The target is a transcriptional regulator from Legionellales: MNSKVFSQRFNRELATLGFPEDLTEKTKAVSKVFGVTRHLANAMIFGHVLPDKEQLDKIAEILEVCPQWLSGATDRKKAYSGRETADSV

The starting design is an 84-residue minibinder: SRRRYRILLEAAVGRGISLDQIRDAIAREMARGGVSPEEVERFRRAAEGADSRQLLRVMVRLRSPRAQKAATRAMINLIAASNN

A model of the two together, with the target as the first chain:
Amino acid sequence: MNSKVFSQRFNRELATLGFPEDLTEKTKAVSKVFGVTRHLANAMIFGHVLPDKEQLDKIAEILEVCPQWLSGATDRKKAYSGRETADSV
Amino acid sequence: SRRRYRILLEAAVGRGISLDQIRDAIAREMARGGVSPEEVERFRRAAEGADSRQLLRVMVRLRSPRAQKAATRAMINLIAASNN
């Protein structure tokens, strides 16, 4: 169940960042950007797996989203700002 | 943000992508995204000959949302196309 929620949120964030729409190119990009195998990248994209905590945190950092939201642990997307925030100064 | 740019820049360099390729890809993506030719040229001049730290500084100073988006998208596309 949470792997499907993760996949929905993950794919939406990937589209926002401009990851390729073509599945082959998308899987390659995910594998390379997040440092995971193509098999794991595919499983994440299709909602077959929830990455472990360490992987989830790394993915969330790049996507600039709350890891608890990304994994489906909460339905509320907390405000995350990776652009021009007080934290960036 | 700065942290995301750093992660992507390090990933691209770690895959053997040159800083010149990264600069040129960002500039091309800025132009595609409708960033003014003046801002694109300003970026190219500021990033000319830059090492990785200087390129990061130049990217962090991009203020327009279109330019920020272009920097992220260009690096993602380069990483995706790499053979490493």

The target's site combines hydrophobic residues (Leu17, Phe19, Ala29, Val33, Ile62) with charged ones (Glu25, Lys28, Lys32, Glu61, Glu64). From binder helix 1, Arg3 and Arg4 form salt bridges with target Glu61 and Glu64 respectively, while Ile7 rests on Glu61 and Ile62. From helix 5, Ile76 covers target Leu17 and Phe19, Ile79 meets Lys32 and Val33, and Ala80 sits against Ala29.

All structures and effects here come from computational prediction, not measurement. Each binder mutant is built on and compared with the baseline, the best design so far.

Is the effect of R3S, R4K and R63G on affinity positive, negative, or null?

Prediction: Roughly null, so the baseline stays. Ser3 trades the salt bridge with target Glu61 for a hydrogen bond, and Lys4 preserves the charge pairing with target Glu64. Loop position 63 has no lasting target contact either way.

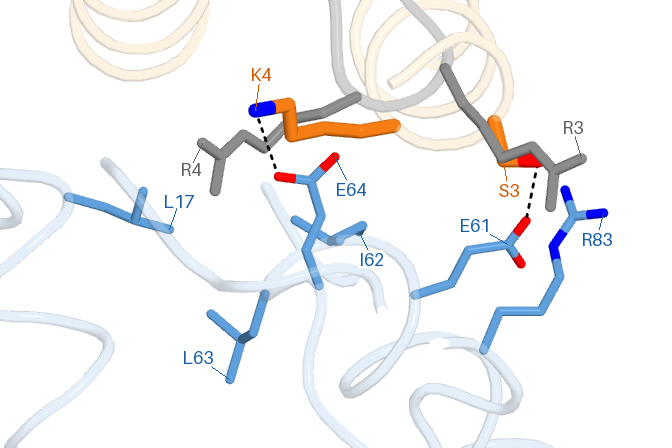
R4K and R3S near target Glu61, Ile62 and Glu64, with old side chains gray, new ones orange and target residues blue. Each close-up shows one of several predicted models, with close polar atoms joined by dashes; the text goes by what most predictions agree on, which may be fewer bonds.

Do R2Q, R4P and V60T affect how the binder binds the target?

Prediction: They seem to: binding weakens. Pro4 reaches target Leu17 and Ile62 but gives up the Glu64 salt bridge, and the binder shifts. Gln2 only grazes the target and Thr60 stays clear, so proline distorting helix 1 is a plausible cause.

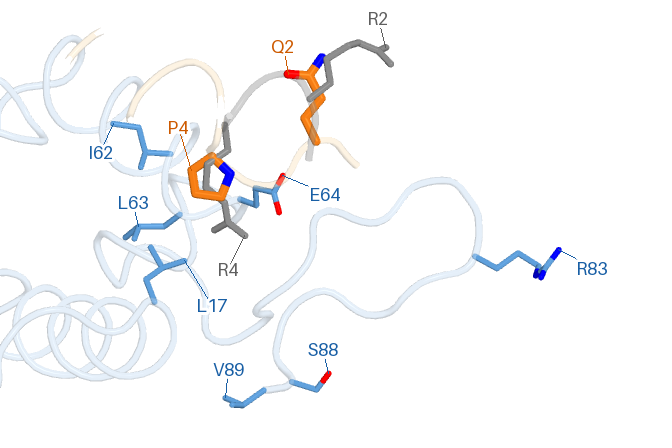
R4P and R2Q near target Leu17, Ile62 and Glu64.

Is binding gained or reduced with S1H, R2N and Q68Y?

Prediction: Neither; it's about unchanged. His1 loses serine's hydrogen bonds to target Glu64, but Tyr68 in helix 5 forms one to the same residue, perhaps compensating. Asn2 stays off the interface.

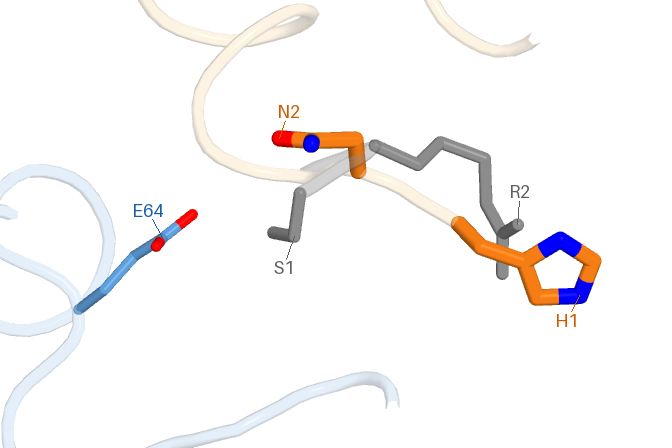
S1H and R2N near target Glu64, with the old binder overlaid on the new pose.

How do I79W and A80K alter the interaction between binder and target?

Prediction: It is greatly diminished. Ile79 and Ala80 fit against the target helix bearing Ala29, Lys32 and Val33. The mutant cannot be placed reliably, so there are no new contacts to show which substitution is responsible.

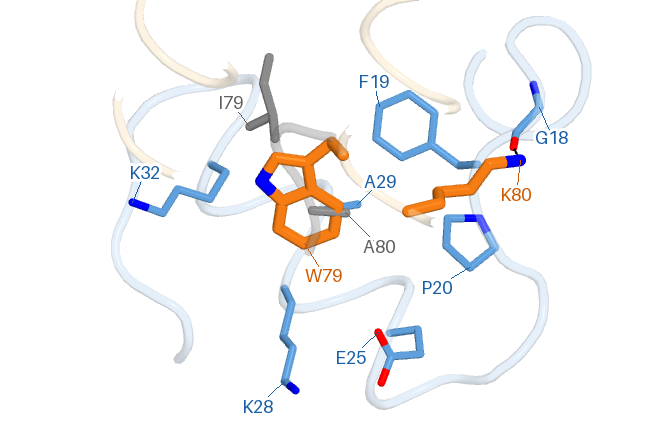
I79W and A80K near target Lys28, Ala29 and Lys32.

Is the effect of A80L alone positive, negative, or null?

Prediction: Strongly negative. Leu80 keeps alanine's contacts with target Ala29 and Lys32 and adds Lys28, yet the binder shifts, bringing its Arg15 near the similarly charged Lys32. Leucine may fit poorly in this arrangement despite touching more of the target.

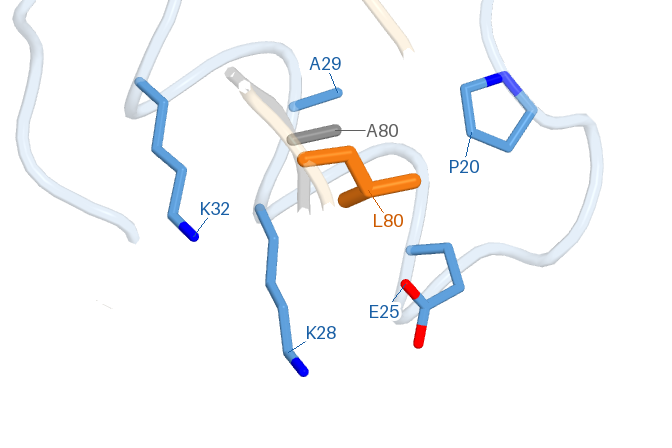
A80L near target Lys28, Ala29 and Lys32.

Can you tell whether A11R and A81W affect binding?

Prediction: They seem to: binding improves, and this mutant becomes the baseline. Both alanines had little or no contact. As the binder resettles, Arg11 in helix 1 hydrogen-bonds to the backbone of target Val33, and Trp81 in helix 5 lies against target Glu25. Either longer side chain could account for the gain.

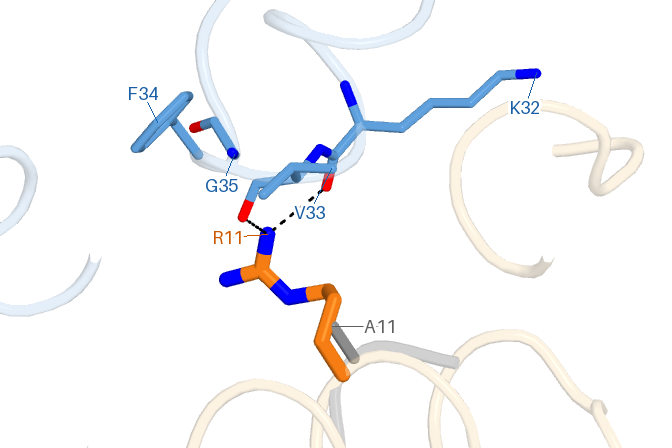
A11R near target Lys32 and Val33.

Is binding gained or reduced with R11P and I76W?

Prediction: Sharply reduced, and no dependable bound arrangement emerges. Proline cannot reproduce Arg11's hydrogen bond and may kink helix 1, while tryptophan may overfill Ile76's place against target Leu17 and Phe19.

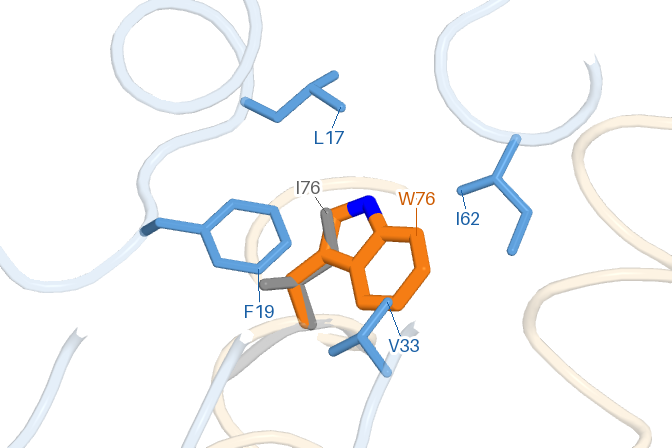
I76W near target Leu17 and Phe19, with the mutant overlaid on the earlier pose.

How do R4Q, L8I and R11T alter the interaction?

Prediction: It is diminished. Neutral Gln4 keeps the hydrogen bond to target Ile62 but loses the Glu64 salt bridge. Ile8 loses leucine's faint contacts, and Thr11 appears too short to bond with target Val33. The binder also moves, obscuring the cause.

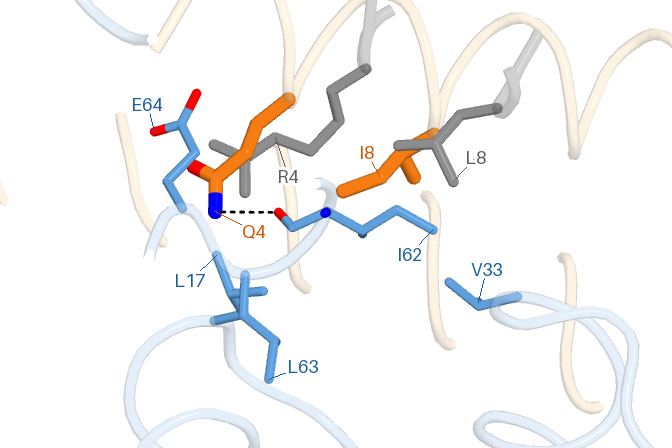
R4Q and L8I near target Val33, Ile62 and Glu64.

Do D20E, S36P and R73A have a positive, negative, or null effect on affinity?

Prediction: Negative. Binder positions 20 and 36 lie outside the interface. In helix 5, Arg73 hydrogen-bonds to the backbone of target Thr16 and leans on Leu17, whereas Ala73 merely brushes Leu17.

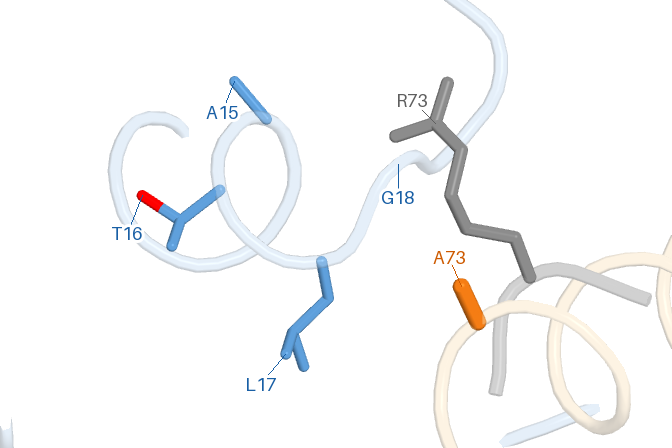
R73A near target Thr16 and Leu17.

Does R73A by itself affect how the binder binds?

Prediction: It seems to: binding weakens. The same contacts with target Thr16 and Leu17 fall away, suggesting that arginine's reach matters on this baseline and could explain the previous result.

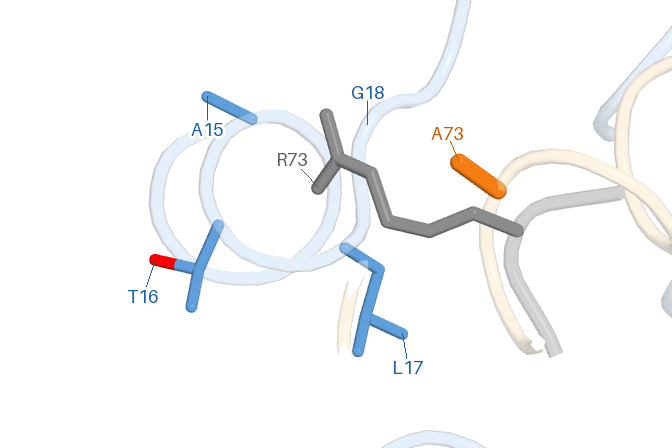
R73A beside the target stretch from Ala15 to Gly18.

Is binding gained or reduced with R4M, I7T and R73E?

Prediction: Greatly reduced. Met4 exchanges the salt bridge for hydrophobic contact with target Leu17, Ile62 and Leu63. The smaller Thr7 loses target Glu61, Glu73 loses the bond to target Thr16, and the binder shifts. Removing Arg73 probably contributes, though the other substitutions may too.

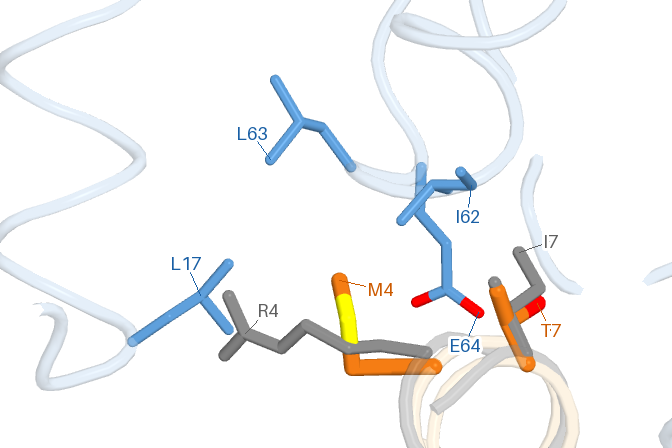
R4M and I7T near target Leu17 and Ile62, with the old binder overlaid on the new pose.

What do R11T, R15W and I79Y do to the interaction?

Prediction: It is much diminished. Trp15 removes a positive charge beside target Lys32, but Thr11 forfeits the bond to target Val33. Tyr79 spreads onto target Ala29 while binder Ala80 loses its hold on Ala29 and Lys32, so the ring may be crowding out its neighbor.

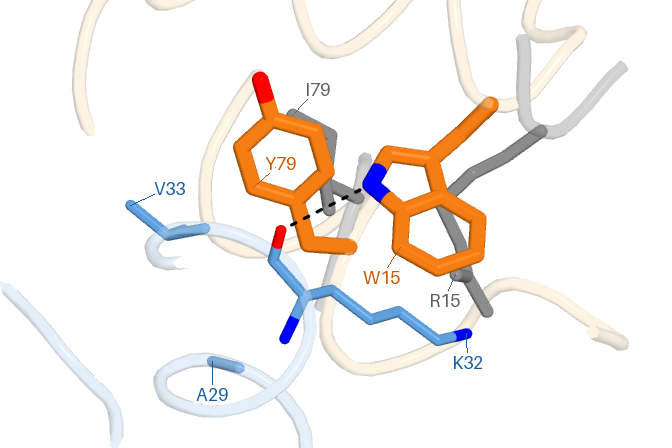
I79Y and R15W near target Ala29, Lys32 and Val33.

Is the effect of R3E, R11Q and S64D positive, negative, or null?

Prediction: Negative. Gln11 retains the hydrogen bond to target Val33, and binder Asp64 stays off the interface. The likeliest cause is Glu3, which replaces a salt bridge to target Glu61 with two neighboring negative charges.

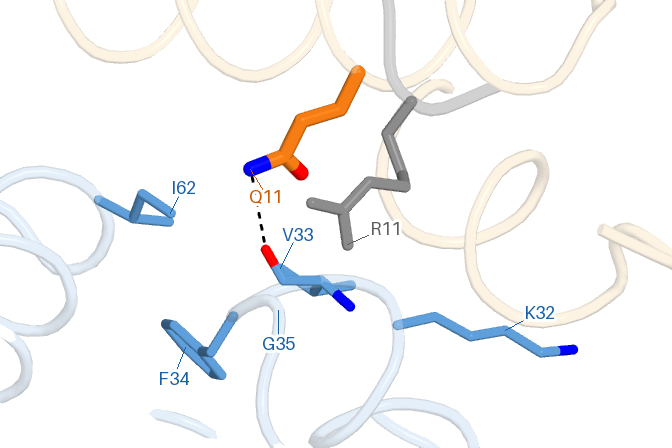
R11Q near target Lys32 and Val33.

Can you tell whether A80D and W81D affect binding?

Prediction: They seem to: binding weakens severely. Asp80 keeps alanine's contacts, but Asp81 no longer reaches target Glu25. Burying a charge against target Ala29 may be costly, and aspartate is also a poor helix former.

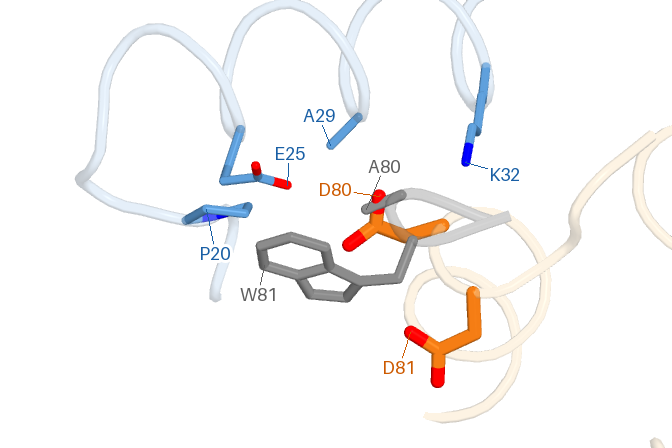
A80D and W81D near target Glu25, Ala29 and Lys32.

Is binding gained or reduced with R4I?

Prediction: Gained, and Ile4 joins the baseline. It abandons arginine's bonds to target Ile62 and Glu64 and settles on Leu17. The binder shifts, bringing Leu8 onto target Val33 and Arg3 onto target Glu64, and this reseating may outweigh the lost salt bridge. Pro4 and Met4 also reach Leu17 in losing combinations, so that contact is no guarantee.

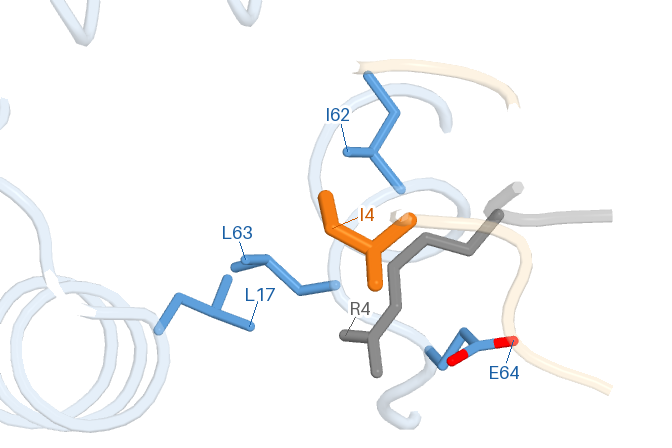
R4I near target Leu17, Ile62 and Glu64.

How do R11Q, R73A and W81E alter the interaction?

Prediction: It is enhanced, and all three enter the baseline. Gln11 preserves arginine's contacts with target Val33. Since the last shift, position 73 bonds backbone to backbone with target Leu17 and rests on Gly18. Alanine does both, which may be why R73A is now tolerated. Trp81 only skims target Glu25, and Glu81 makes no lasting contact. Some contacts elsewhere disappear, leaving the gain itself unexplained.

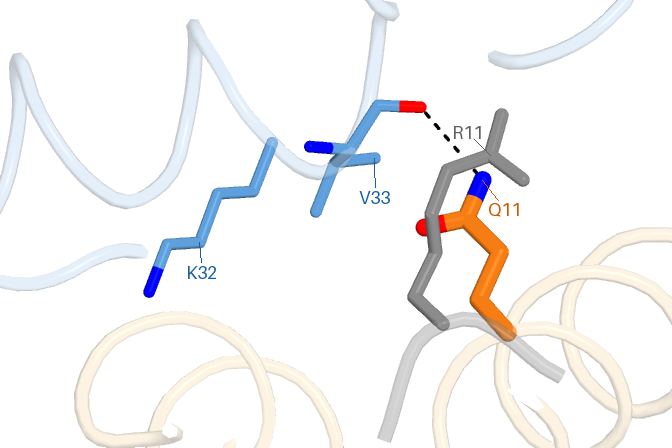
R11Q beside target Lys32 and Val33.

Is the effect of I7P, A73K and I79M positive, negative, or null?

Prediction: Strongly negative. Pro7 leaves target Ile62 and may disrupt helix 1, where Arg3 loses its salt bridge. Lys73 loses the backbone bond to target Leu17, while Met79 and Ala80 both lose theirs to target Lys32. Both helices loosen, so no single substitution can be blamed.

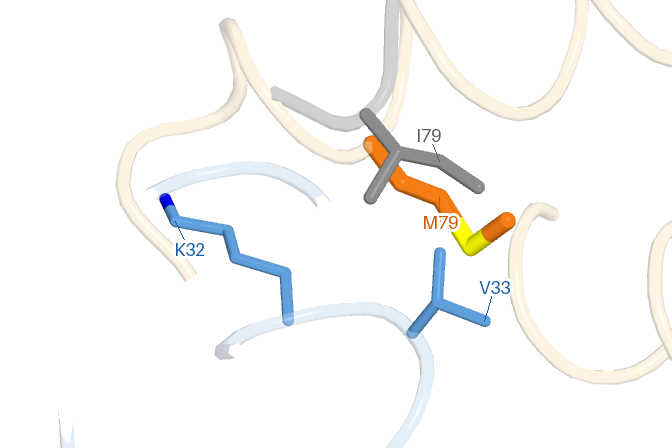
I79M near target Lys32 and Val33.

Do I7Y, A73S and A80Y affect how the binder binds?

Prediction: They don't appear to, and the baseline stands. Tyr7 hydrogen-bonds to target Val33 as Gln11 lets go, Ser73 adds a bond to target Gly18, and Tyr80 extends over target Glu25 and Lys28. Gains and losses may cancel. Position 80 can apparently hold a large ring in this setting, so size alone does not explain A80L.

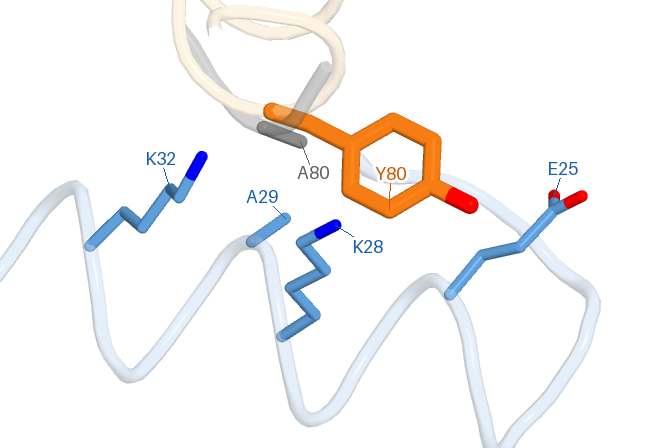
A80Y near target Glu25, Lys28, Ala29 and Lys32.

The best design carries R4I, A11Q, R73A and A81E relative to the start, and is predicted to bind far better: SRRIYRILLEQAVGRGISLDQIRDAIAREMARGGVSPEEVERFRRAAEGADSRQLLRVMVRLRSPRAQKAATAAMINLIAESNN

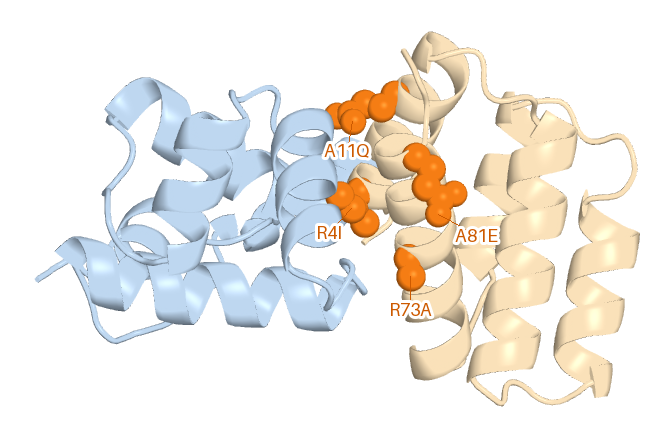
The final complex, with the target pale blue, the binder pale orange and side chains that differ from the start as orange spheres.

On binder helix 1, the predictions favor isoleucine at position 4 and hydrophobic Ile7 and Leu8 against target Ile62 and Val33. Position 3 suits a partner for target Glu61, such as arginine, and position 11 a polar side chain long enough to reach the Val33 backbone, either glutamine or arginine.

On helix 5, they favor Ile76 over target Leu17 and Phe19, Ile79 against target Lys32, and Ala80 against target Ala29. Hydrogen bonds secure both ends of this patch, from binder Thr72 and Ala73 to the Leu17 backbone, and from the binder backbone at 79, 80 and 82 to Lys32. Alanine seems sufficient at 73 once its backbone makes the bond.

The predictions disfavor leucine at 80 in the starting arrangement. On the weaker evidence of combined substitutions, they also argue against proline in helix 1, acidic residues at 3 or 80, and large aromatic side chains at 76 or 79.